A helical surface that mixes oily side chains with charged ones poses a chemical problem: a binder must cover the hydrophobic parts without leaving buried charges unpartnered. Our target, the bacterial S23 ribosomal protein, offers such a surface, and our binder is a nanobody. All structures and outcomes here are computed rather than measured, with each modelled complex judged at its interface.

Target sequence: MNYFKELKVWQKAIDLVTDTYLKSMTFPKEEIYGLTSQIRRSAVSVPSNIAEGCGRKSNKDFSNFLGIALGSAFEFETQLIICKNIDYINAIDFQKLEEEVHYIQNMIIKLQSTL

Starting nanobody: DVQLVESGGGLVQPGGSLRLSCAASGFISSIYAMGWFRQAPGKEREFIGAIKSSDGRLFYAVSVKGRFTISRDNSKNTLYLQMNSLRPEDTAVYYCAAMVRDPRRRSIGFTYWGQGTLVTVSS

Numbering runs sequentially along each chain, with no antibody scheme. Each mutant is made from, and compared with, the best binder so far, which we call the template.

## Ile108 and Phe110

In CDR3, Ile108 touches target Val17, and Phe110 covers target Leu22 and Met25. Are histidine in place of Ile108 and asparagine in place of Phe110 likely to make the binder stickier?

No, predicted binding is about the same, and the template stays. His108 reaches target Val17 and Tyr21, while Asn110 finds no lasting partner. Binder Met99 picks up target Met25, so gains may offset losses.

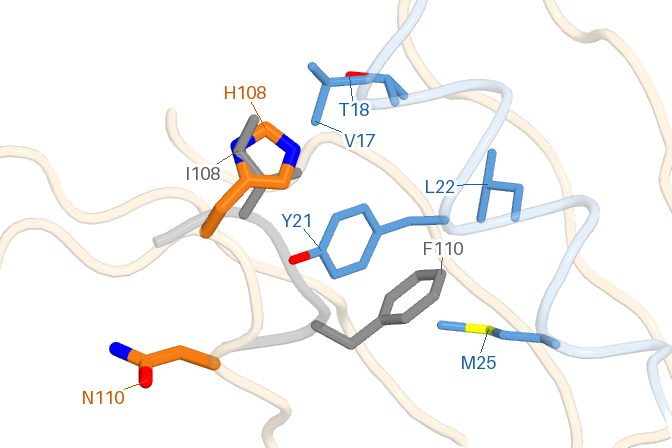
Histidine in place of Ile108 and asparagine in place of Phe110, with old side chains gray, new ones orange, and target residues, including Val17, Tyr21 and Met25, blue. Throughout, dashed lines are the polar contacts of just the one model drawn; the discussion ignores those that don't recur across predictions.

## Ala33 and Phe59

Ala33 in CDR1 and Phe59 in CDR2 both meet target Leu22, and Phe59 also touches target Lys23. Can you tell whether isoleucine in place of Ala33, with tryptophan in place of Phe59, damages the interface?

Yes, predicted binding suffers badly. The binder cannot be placed reliably, so crowding by the larger side chains is only a guess.

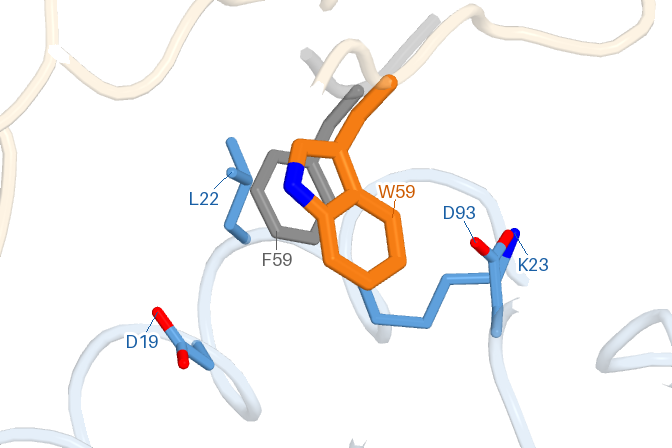
Tryptophan in place of Phe59, near target Asp19, Leu22 and Lys23.

## Phe59

Consider just that ring, lying against target Leu22 and Lys23. Does leucine in place of Phe59 hurt binding?

Yes, binding is predicted to weaken. Leucine offers less surface, which may matter in this template, but there is no dependable structure to check.

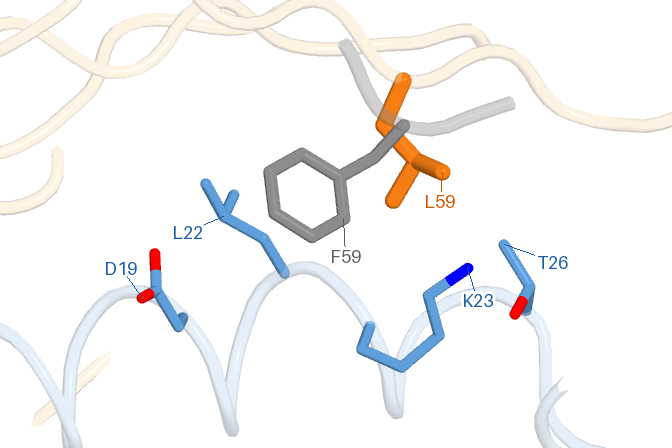
Leucine in place of Phe59, beside target Leu22 and Lys23.

## Lys52 and Phe110

Lys52 in CDR2 forms salt bridges with target Asp15 and Asp19, while Phe110 rests on target Leu22 and Met25. What's the verdict on asparagine in place of Lys52 with valine in place of Phe110?

Unfavourable, with much weaker predicted binding. The new contacts are uncertain. Giving up charge pairing and a broad ring together may be too much, though we cannot divide the blame.

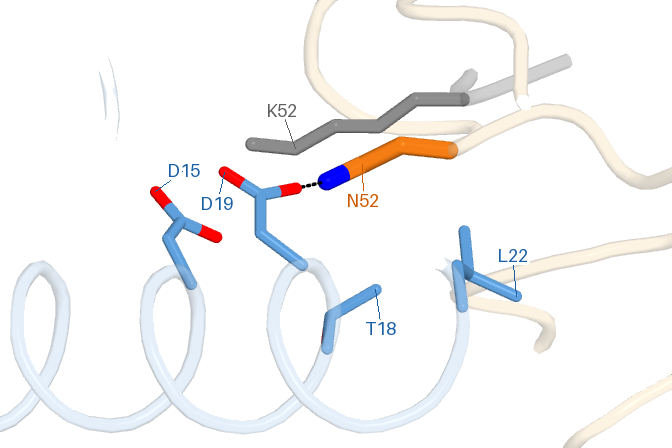
Asparagine in place of Lys52, facing target Asp15 and Asp19.

## Lys52 and Ile108

Lys52 pairs with those target aspartates, and Ile108 leans on target Val17. With tyrosine in place of both Lys52 and Ile108, does the mutant lose or gain affinity?

It loses a great deal of predicted affinity. Two added rings may be hard to fit at once, but no trustworthy arrangement emerges to tell us.

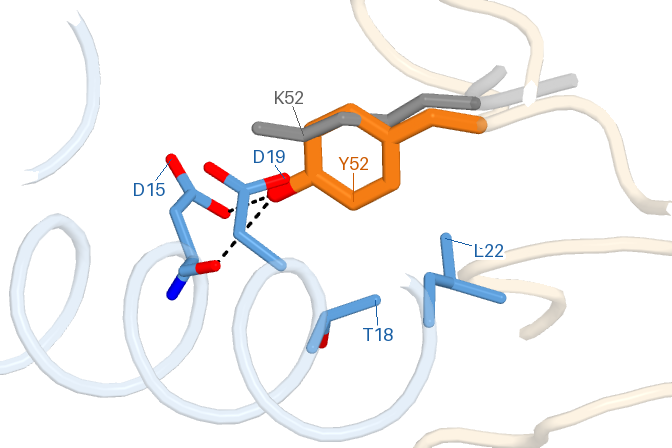
Tyrosine in place of Lys52, near target Asp15, Thr18 and Asp19.

## Tyr32

Tyr32 in CDR1 lies against target Ile14. Is phenylalanine in place of Tyr32 likely to make the binder stickier?

No, computed binding hardly moves, and we keep the template. Phe32 makes no persistent contact, suggesting that the tyrosine's packing contributes little.

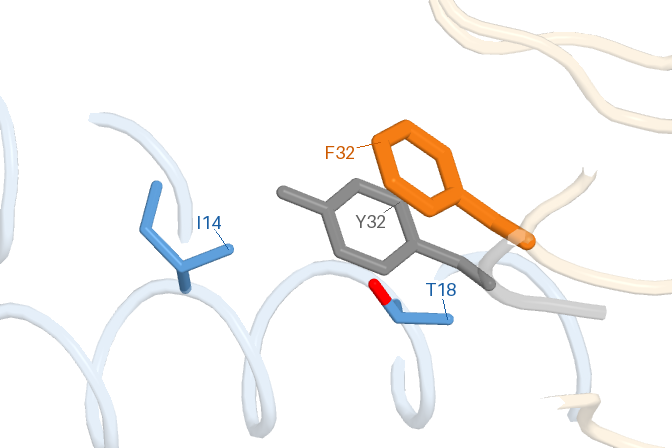
Phenylalanine in place of Tyr32, beside target Ile14 and Thr18.

## Lys52

Return to the lysine bridging target Asp15 and Asp19. Would you say that isoleucine in place of Lys52 damages the interface?

Yes, binding is expected to suffer. The geometry is unresolved, but isoleucine offers those carboxylates neither a charge nor a hydrogen bond, a plausible cost.

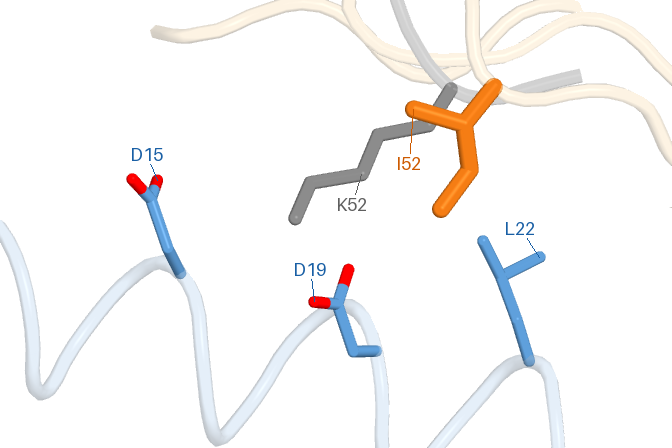
Isoleucine in place of Lys52, with target Asp15, Asp19 and Leu22.

## Tyr32 and Arg101

Tyr32 touches target Ile14, while Arg101 in CDR3 has no regular partner. Does asparagine in place of Tyr32, with phenylalanine in place of Arg101, hurt binding?

No, it is predicted to help, and this mutant becomes the template. Phe101 settles against target Trp10 and Ile14, Asn32 only grazes target Ile14 and Thr18, and binder Arg106 reaches target Ser48. The new hydrophobic packing is a plausible explanation, although neither substitution is tested alone.

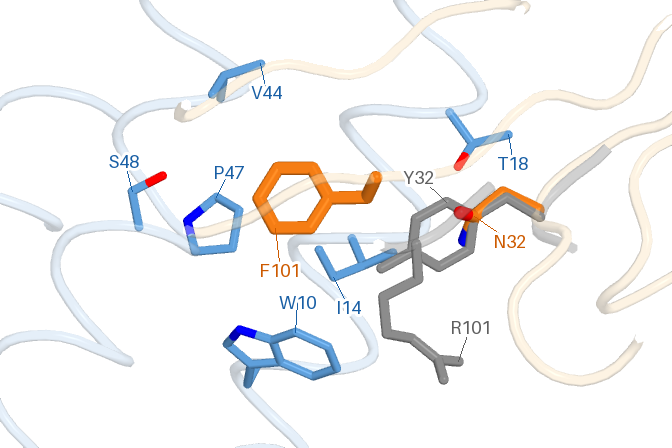
Phenylalanine in place of Arg101 and asparagine in place of Tyr32, near target Trp10, Ile14 and Thr18, with the old binder superimposed on the new pose.

## Asn32 and Met99

Asn32 brushes target Ile14 and Thr18, and Met99 in CDR3 lies across target Tyr21 and Leu22. What's the verdict on arginine in place of Asn32 with aspartate in place of Met99?

Strongly unfavourable, with far weaker modelled binding. Arg32 meets target Ile14, but Asp99 merely skims target Thr18, and binder Ser54 loses its hydrogen bond to target Asp15. A carboxylate is costly to strip of water and probably suits the methionine's hydrophobic patch poorly, though the arginine may share responsibility.

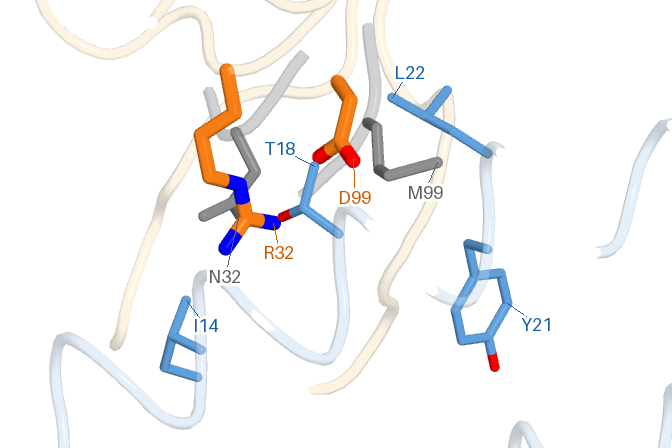
Aspartate in place of Met99 and arginine in place of Asn32, with target Ile14, Thr18, Tyr21 and Leu22.

## Arg57 and Ile108

In this template, Arg57 in CDR2 pairs with target Asp93, close to the like charge of target Lys96, and Ile108 touches target Val17 and Tyr21. Does proline in place of Arg57, with valine in place of Ile108, lose or gain affinity?

It loses predicted affinity. Val108 keeps the same partners, whereas Pro57 has none and the hydrogen bond from binder Ser54 disappears. Suspicion falls on proline, which removes a charge and may distort the loop.

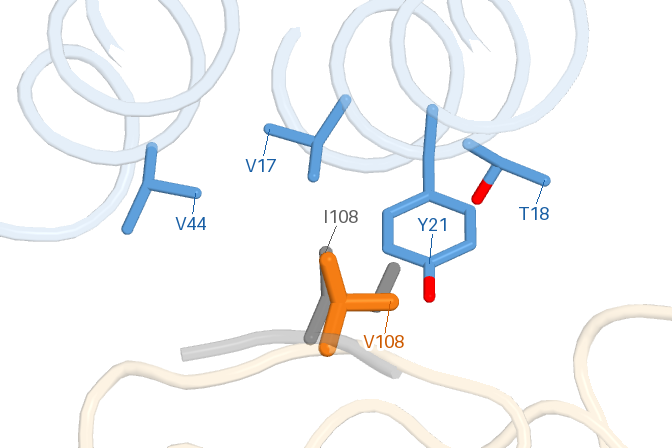
Valine in place of Ile108, beside target Val17 and Tyr21.

## Asn32 and Lys52

Asn32 sits at the fringe of target Ile14 and Thr18, while Lys52 bridges target Asp15 and Asp19. Are glutamine in place of Asn32 and histidine in place of Lys52 likely to make the binder stickier?

No, it is predicted to be less sticky. Gln32 packs against target Ile14 and Thr18, and His52 hydrogen-bonds to target Asp19. However, the lysine's salt bridges vanish, along with polar links from binder Ser54 and Arg57, perhaps outweighing the gains.

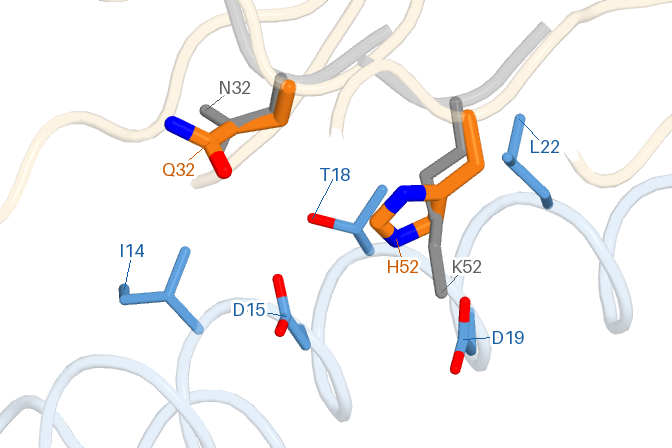
Histidine in place of Lys52 and glutamine in place of Asn32, near target Ile14, Asp15, Thr18 and Asp19.

## Ser54

Ser54 in CDR2 hydrogen-bonds to target Asp15. Can you tell whether arginine in place of Ser54 damages the interface?

No, predicted binding holds, and the template stays. Arg54 rests against target Asp15 without a salt bridge and approaches target Lys12. Added packing may balance the lost hydrogen bond and the repulsion.

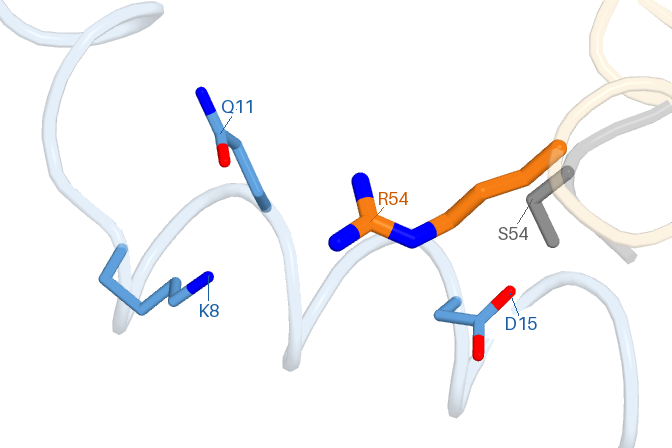
Arginine in place of Ser54, with target Lys8, Gln11 and Asp15.

## Phe59 and Ile108

Phe59 now touches target Leu22, and Ile108 covers target Val17 and Tyr21. Does leucine in place of Phe59, with tryptophan in place of Ile108, hurt binding?

No, modelled binding is essentially unchanged, and neither is kept. Leu59 still meets target Leu22, while Trp108 spans target Tyr21 and Val44. Leucine alone weakens the starting design in prediction, so either the tryptophan compensates or this template is more forgiving.

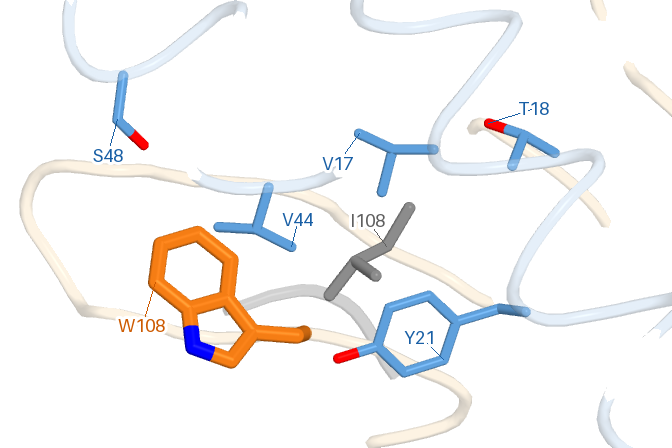
Tryptophan in place of Ile108, among target Val17, Tyr21 and Val44.

## Ala33

Ala33 makes only glancing contact with target Thr18 and Leu22. What's the verdict on arginine in place of Ala33?

Unfavourable, with predicted binding falling sharply and no reliable placement of the binder. Together with the earlier mutant carrying isoleucine here, this suggests room for only a small side chain.

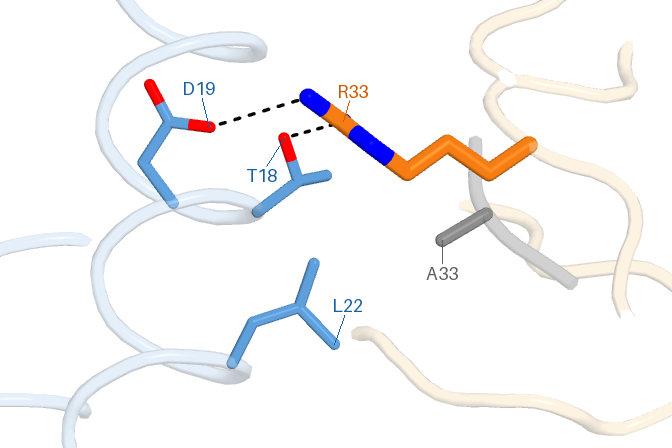
Arginine in place of Ala33, facing target Thr18, Asp19 and Leu22.

## Lys52 revisited

Besides its salt bridges to target Asp15 and Asp19, Lys52 leans on target Thr18. Does tyrosine in place of Lys52, now alone, lose or gain affinity?

Neither, by prediction, so lysine stays. Tyr52 hydrogen-bonds to target Asp19 and lies along target Thr18 and Leu22, apparently repaying the lost charge. The earlier double-tyrosine result may therefore reflect Tyr108, the combination or the older template.

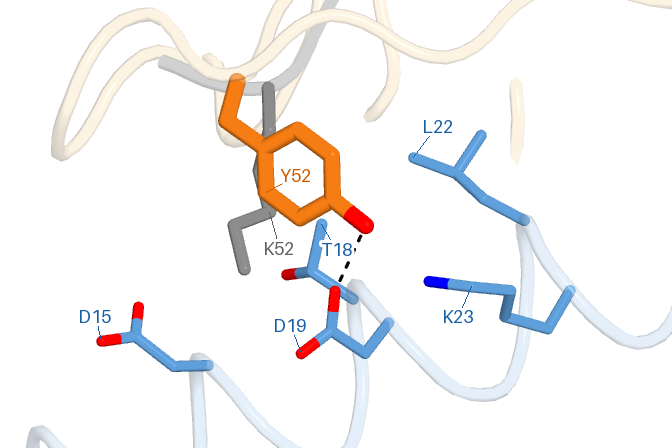
Tyrosine in place of Lys52, alongside target Thr18, Asp19 and Leu22.

## Met99 and Arg106

Met99 covers target Tyr21 and Leu22, and Arg106, also in CDR3, hydrogen-bonds to target Ser48. Are serine in place of Met99 and glutamine in place of Arg106 likely to make the binder stickier?

No, it is expected to be less sticky. Ser99 loses hold of the target, while Gln106 touches target Ser48 without the hydrogen bond. Either loss could matter, and the first echoes the mutant carrying Asp99.

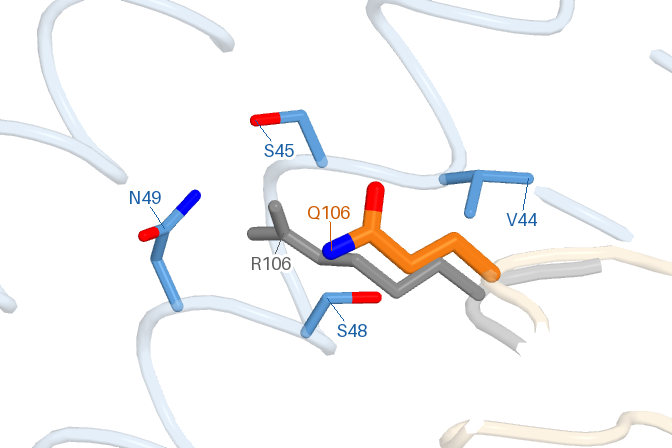
Glutamine in place of Arg106, near target Val44, Ser48 and Asn49.

## Pro103

Pro103 in CDR3 has no sustained contact with the target. Would you say that valine in place of Pro103 damages the interface?

No, predicted binding benefits, and this mutant becomes the template. Val103 meets target Phe4, while binder Phe101 trades target Trp10 for target Val44. The gain belongs to this substitution, probably through new hydrophobic contact and perhaps a less constrained backbone.

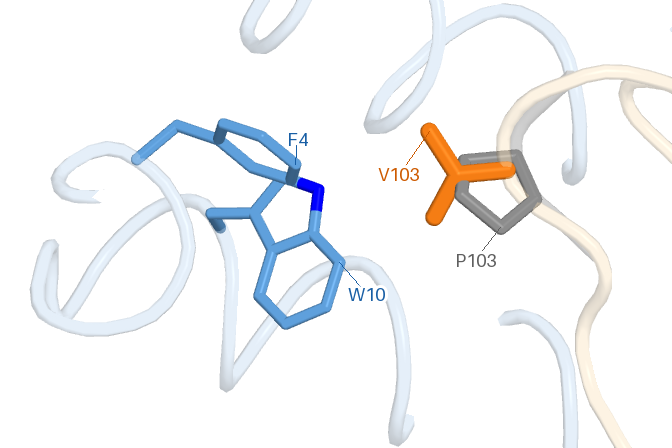
Valine in place of Pro103, with target Phe4 and Trp10.

## Met99 and Phe101

Met99 rests on target Tyr21 and Leu22, and Phe101 on target Ile14, Val44 and Pro47. Does leucine in place of Met99, with tyrosine in place of Phe101, hurt binding?

No, it helps computed binding, and both are kept. Leu99 retains the methionine's partners, while Tyr101 touches target Ile14 and hydrogen-bonds to target Ser48. That bond, leucine's lower flexibility, or both could explain the gain.

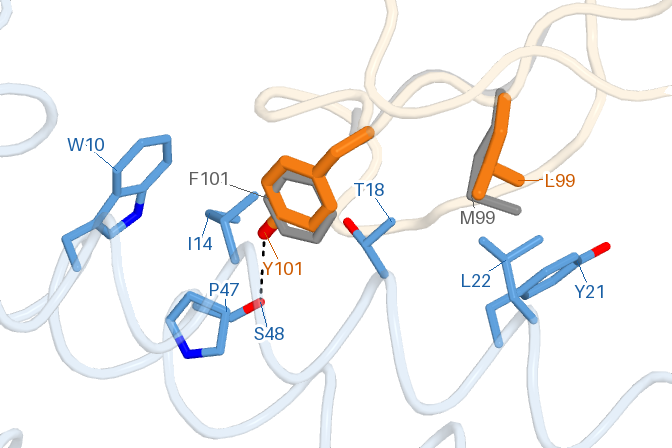
Tyrosine in place of Phe101 and leucine in place of Met99, with target Ile14, Tyr21, Leu22 and Ser48.

## What the target wants

That last mutant is the best overall, with far better predicted binding than the start. It differs by carrying Asn32, Leu99, Tyr101 and Val103, and its interface is modelled with confidence.

Final nanobody: DVQLVESGGGLVQPGGSLRLSCAASGFISSINAMGWFRQAPGKEREFIGAIKSSDGRLFYAVSVKGRFTISRDNSKNTLYLQMNSLRPEDTAVYYCAALVYDVRRRSIGFTYWGQGTLVTVSS

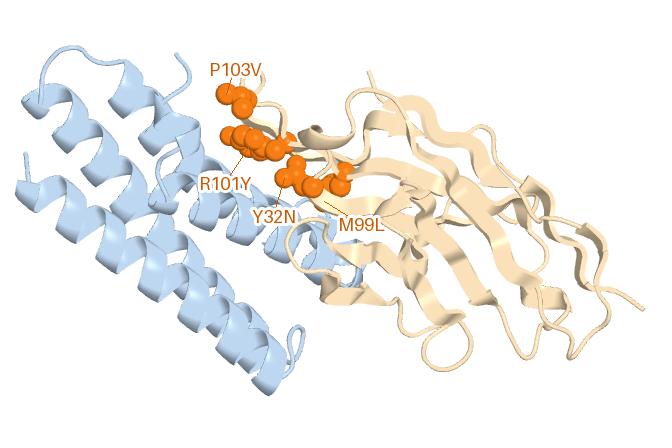
The whole final complex, with the target pale blue, the binder pale orange, and side chains that differ from the start as orange spheres.

The predictions favour hydrophobic cover over target Val17, Tyr21, Leu22 and Met25. The binder supplies it through Phe59, Leu99, Ile108 and Phe110, helped by Ala50 and framework Phe37 and Phe47. They also favour extending CDR3's contacts, with an aromatic residue at 101 against target Ile14 and valine at 103 against target Phe4.

Around that patch, the favoured design matches polar groups. Binder Lys52, Ser54 and Arg57 serve target Asp15, Asp19 and Asp93, while binder Glu44 pairs with target Lys29 and binder Arg106 with target Glu52. Binder position 52 seems to need either lysine's charge or, in a suitable template, tyrosine's mix of hydrogen bonding and broad packing. Positions 32, 54 and 108 appear more tolerant.

The predictions argue against bulk at binder position 33 and a purely hydrocarbon side chain at 52. With less certainty, because these substitutions come paired with others, they also disfavour proline at 57 and short polar or acidic residues at 99.